# Fitting a nanobody to 6-carboxy-5,6,7,8-tetrahydropterin synthase

The starting design is a nanobody that rests its CDR2 and CDR3 loops, along with part of its framework, against a bacterial 6-carboxy-5,6,7,8-tetrahydropterin synthase.

Target sequence: MPYELKIETAFAAAHNLLNYCGQCENLHGHNWKIEIYVQGSELDKSGMLIDFKILKDHTNTILDVLDHTYLNELPIFTDKSPSSELIAEYIFIELEKMLSELPVQVKKIVAWESEKAAASFFR

Starting nanobody: QVQLQESGGGLVQAGGSLRLSCAASGNTSGIDSEGWYRQAPGKEREFVAGIRGDRTIYADSVKGRFTISRDNAKNTVYLQMNSLKPEDTAVYYCAASDRSLFVNYWGQGTQVTVSS

Residues are numbered sequentially along each chain, without an antibody numbering scheme. Nothing here is measured: the structures are predicted, and every effect on binding is judged from how a model rates the interface.

CDR2 gathers around the target's loop residue H68, which binder residues I51, R52, R55 and I57 all contact. R52 also forms salt bridges with target D64 and D67. In CDR3, R99 pairs with the same D67, while F102 lies against target strand residues I7, E8 and T9 and helix residue K56. Framework residues Y37, F47 and D60 meet the target between N26 and N31.

Each mutant is made from, and compared with, the best design so far, called the incumbent. All mutations are in the binder.

## CDR2 and the surface around target H68

What does I51F, a larger side chain in CDR2, do? The mutant scores far below the starting design. I51 hydrogen-bonds to target H68 through its backbone, but with phenylalanine the nanobody cannot be placed reliably. The ring may distort the loop that presents this backbone.

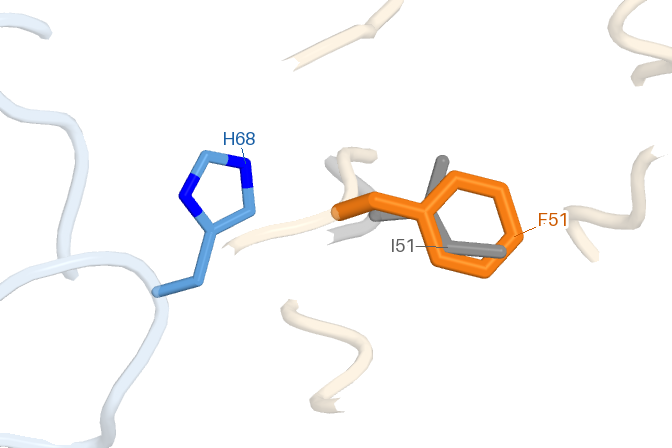
I51F laid onto the earlier pose near target H68, with the old side chain gray, the new one orange and the target's residues blue. Each close-up shows one of several predicted models, with close polar atoms joined by dashes; the text goes by what most predictions agree on, which may be fewer bonds.

How does G50S fare, one position earlier? Computed binding goes up, and this mutant becomes the incumbent. Glycine only grazes target H68, whereas the serine hydrogen-bonds to it, a likely source of the gain, since a small hydroxyl suits histidine's ring nitrogens. Elsewhere, binder E44 gains a hydrogen bond to the backbone of target E115, although this brings like charges together. Binder R55 and I57 lose contact with target T69, and R55 gives up its bond to the target's D64 backbone.

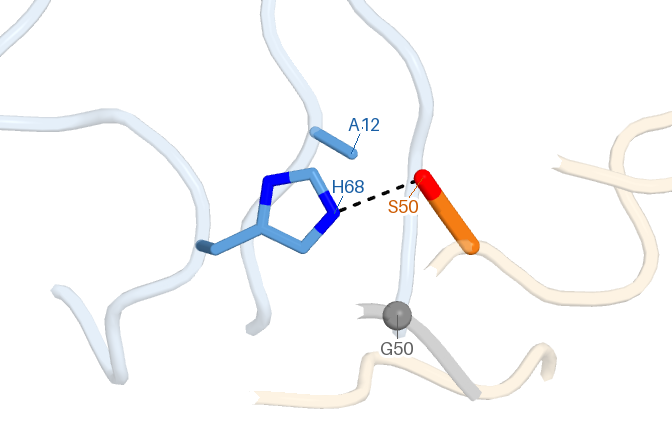
G50S with target A12 and H68.

Does I57L, a swap between isomers, make a difference? It sends computed binding down sharply. In CDR2, I57 nestles against target A12, A13, G29 and H68, while the leucine version has no dependable pose. The two side chains are equally large and similarly hydrophobic, so the position of the branch probably matters.

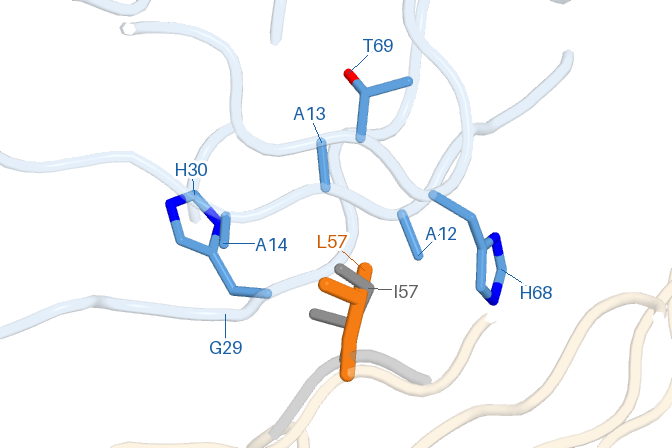
I57L among target A12, A13, G29 and H68.

What happens with S50R? It scores far below the incumbent. The serine's hydrogen bond to target H68 gives way to an uncertain complex. Glycine and serine both fit here, which suggests that arginine is too long for the space.

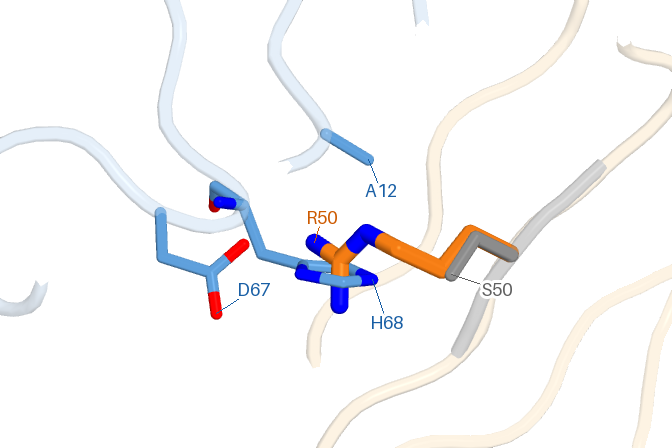
S50R laid onto the earlier pose, with target A12, D67 and H68.

And T56L, also in CDR2? Computed binding goes down steeply. Threonine only brushes target Y70, and leucine makes no lasting contact. Binder R52 even gains a hydrogen bond to the backbone of target D67, and binder I57 reaches target A14, so the contacts do not explain the loss.

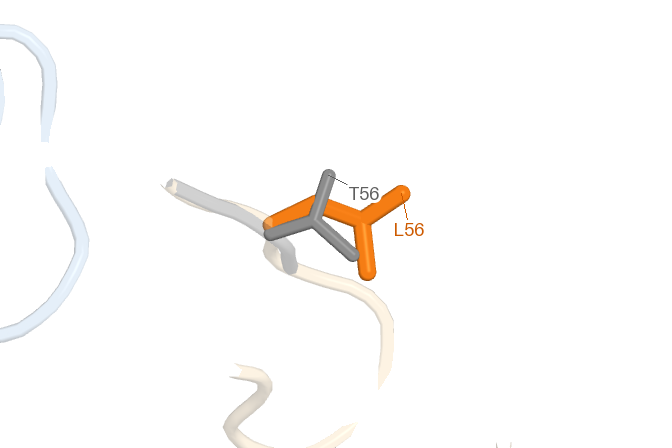
T56L, with no target residue close enough to be drawn.

Where does I57F land? Far below the incumbent. Isoleucine's fit against target A12, A13, G29 and H68 is replaced by no trustworthy arrangement. As with leucine, being hydrophobic is not enough, and this patch of mostly small residues seems to select for shape.

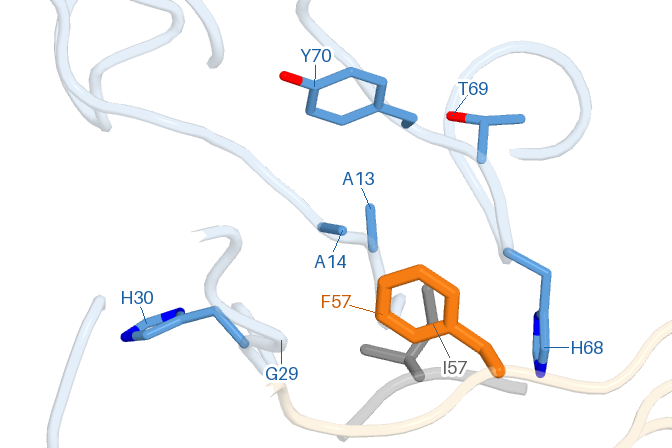
I57F with target A13, A14, G29, H68 and Y70.

What about two polar replacements at once, I51D/I57T? The pair scores far below the incumbent. Before, I51 lightly touches target H68 and I57 covers the alanine patch; afterward, the model finds no convincing pose. A misplaced charge or lost hydrophobic surface could be responsible, but neither mutation is tested alone.

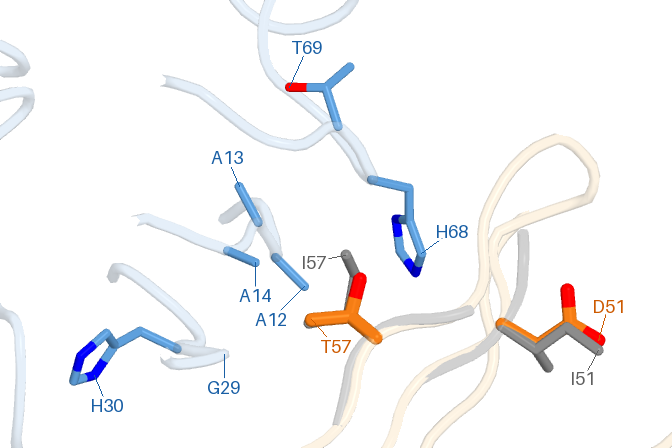
I51D/I57T laid onto the earlier pose, with target A12, A13, G29 and H68.

How does I51F behave now that serine is its neighbor? Computed binding again goes far down. I51 hardly touches target H68 in this incumbent, yet phenylalanine still leaves the docking unresolved. That points toward a role for this side chain in the nanobody's own structure.

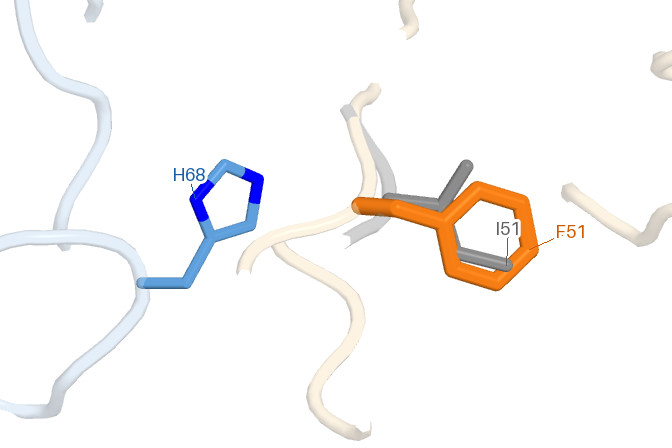
I51F laid onto the earlier pose, beside target H68.

## CDR1 and CDR2 near target D64, D67 and H68

What does S33D in CDR1 bring? This mutant scores below the incumbent. Serine makes glancing contact with target H68, while aspartate puts a negative charge near target D67, so repulsion is a plausible cause. Binder E44 also loses its hydrogen bond to the backbone of target E115.

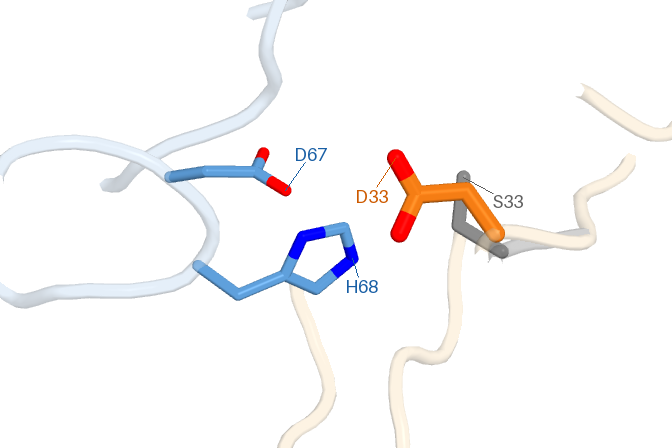
S33D with target D67 and H68.

What follows when R52G/R55Q replaces both CDR2 arginines? Computed binding goes down. R52's salt bridges to target D64 and D67 disappear, and glycine offers only a backbone hydrogen bond to target H68. Q55 leans on that histidine as R55 does. Binder F102 gains contact with target N60, while binder E44 and F47 stop packing against target E115 and A12, respectively. The lost salt bridges are the likeliest cause, though the two mutations cannot be separated.

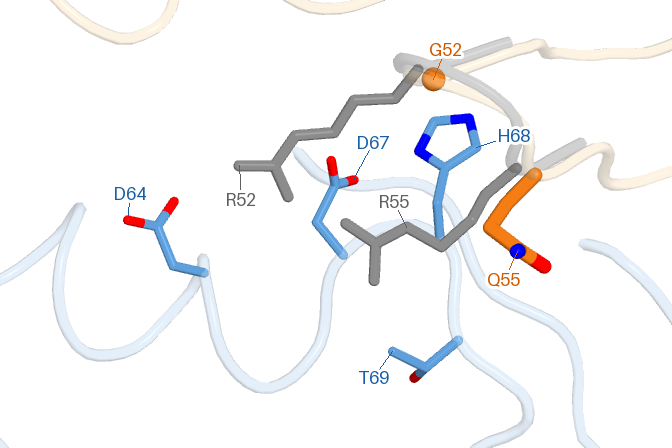
R52G/R55Q with target D64, D67, H68 and T69.

How does I51V compare? It scores about level with the incumbent and is not kept. Valine, like isoleucine, only skims target H68. Both branch at the beta carbon, which may preserve the local structure in a way phenylalanine does not.

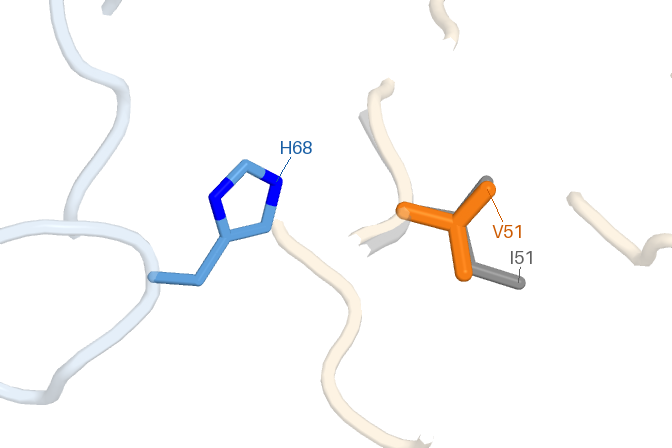
I51V beside target H68.

## CDR3 against the target's strand and helix

What does F102W do in CDR3? It scores above the incumbent and takes its place, alongside G50S. Tryptophan keeps phenylalanine's contacts with target I7, E8, T9, K56 and T59, extends to N60, and hydrogen-bonds to the backbone of E8. Its broader ring and its NH donor probably suit a site that offers both packing surface and an available backbone carbonyl. The gain comes despite the loss of binder E44's hydrogen bond to target E115.

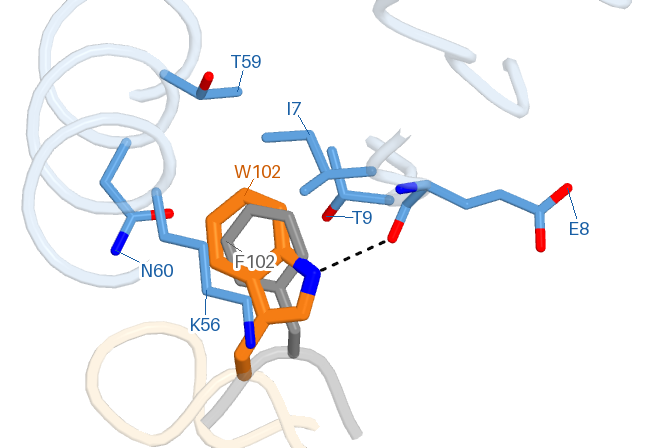
F102W with target I7, E8, T9, K56, T59 and N60.

## CDR2 and CDR3 along target N60 to H68

Does R52K change the picture? Computed binding holds about steady, and arginine stays. R52 bridges to both target D64 and D67, whereas lysine bridges only to D67 and still rests against target H68. One well-placed charge pair appears to be sufficient.

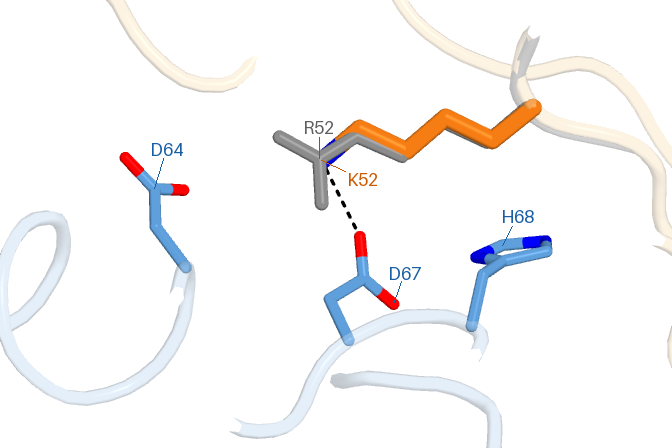
R52K with target D64, D67 and H68.

And R52T at the same position? The mutant scores far below the incumbent. Arginine's salt bridges to target D64 and D67 give way to a complex with no reliable geometry. Together with lysine and glycine, this suggests a preference for a long, positive side chain. The contacts do not show why threonine costs more than the earlier glycine-containing pair.

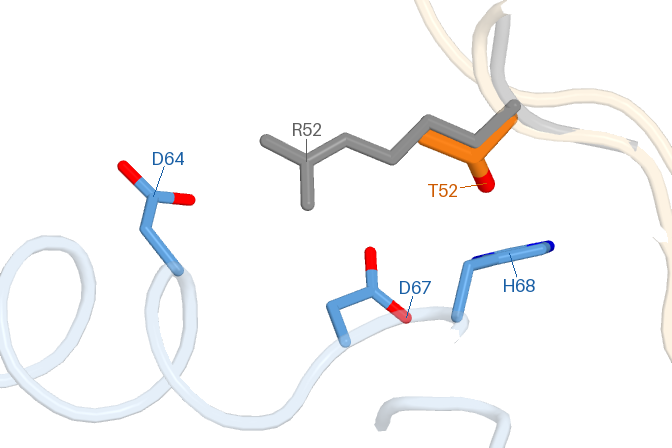
R52T laid onto the earlier pose, with target D64, D67 and H68.

What comes of S50R/S100G, one mutation in each loop? Computed binding goes down by a large margin. In the incumbent, S50 hydrogen-bonds to target H68 and S100 just reaches target N60, but the mutant cannot be docked with confidence. S50R alone is similarly damaging in the earlier incumbent and could account for this, leaving the effect of S100G unknown.

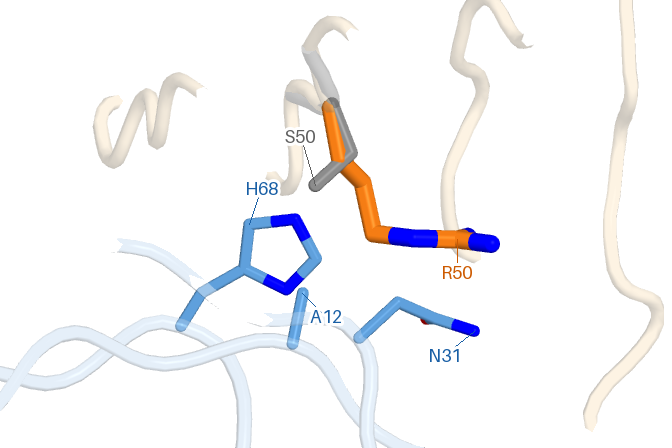
S50R from the double mutant, laid onto the earlier pose with target A12, N31 and H68.

## The base of CDR3 and the CDR2 backbone

How does S97K/N104D, which adds opposite charges to CDR3, turn out? Computed binding goes up, and both mutations join the incumbent. Neither original residue holds a steady contact with the target. K97 now grazes target T9 and A10, D104 still makes no lasting contact, and binder I51 regains its backbone hydrogen bond to target H68. The pair might steady the loop, but the contacts offer little explanation, and neither mutation can be credited alone.

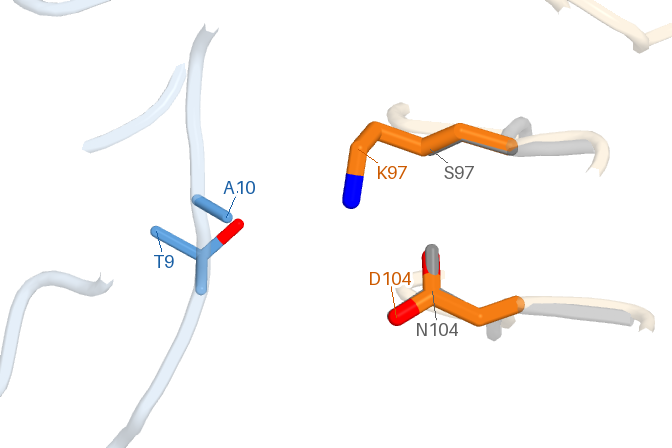
S97K/N104D with target T9 and A10.

What is the effect of I51T? The mutant scores about the same as the incumbent, so isoleucine remains. The backbone hydrogen bond to target H68 fades to a light touch at no clear cost. Threonine is polar but beta-branched, which supports the idea that shape counts most here.

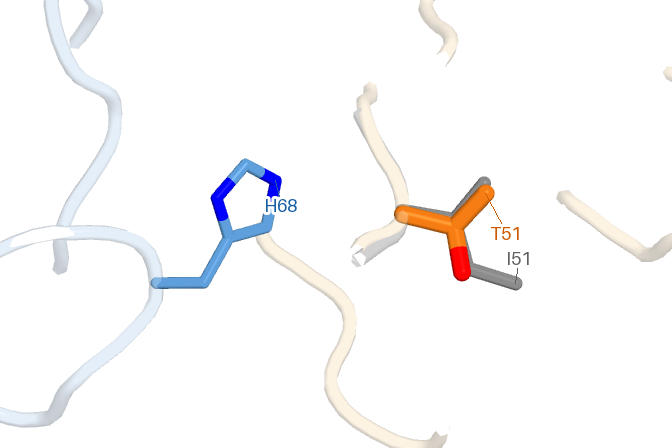
I51T beside target H68.

## The whole interface

The best design carries G50S/S97K/F102W/N104D. It scores far above the starting nanobody, and its interface is predicted with confidence.

Final nanobody: QVQLQESGGGLVQAGGSLRLSCAASGNTSGIDSEGWYRQAPGKEREFVASIRGDRTIYADSVKGRFTISRDNAKNTVYLQMNSLKPEDTAVYYCAAKDRSLWVDYWGQGTQVTVSS

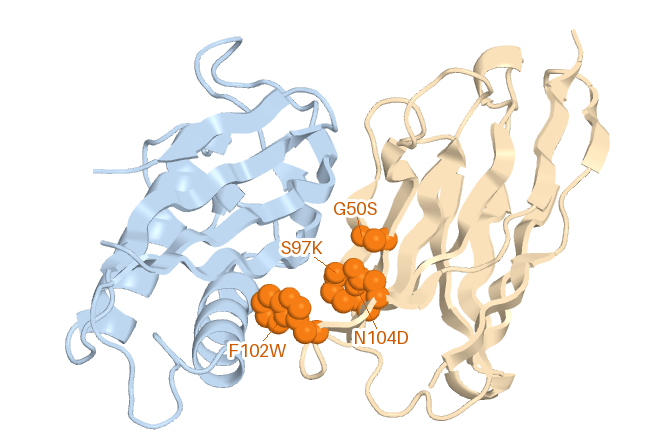
The final complex, with the target pale blue, the binder pale orange and the side chains that differ from the start as orange spheres.

Against this target, the predictions favor a closely fitted CDR2 around target H68. That means a small hydrogen-bonding serine at binder position 50, a beta-branched residue at 51, and isoleucine at 57 against target A12, A13 and G29. Binder position 52 does best with arginine or lysine reaching target D67. In CDR3, they favor tryptophan at 102, spanning the target's strand and helix and bonding to its E8 backbone, with binder K97 and D104 taken as a pair. Binder R99 and framework residues Y37, E44, F47 and D60 also contact the target, but their preferences are untested.

The predictions argue against bulky replacements at binder positions 50 and 51, leucine or phenylalanine at 57, leucine at 56, losing the positive charge at 52, and adding an acid at 33 beside target D67.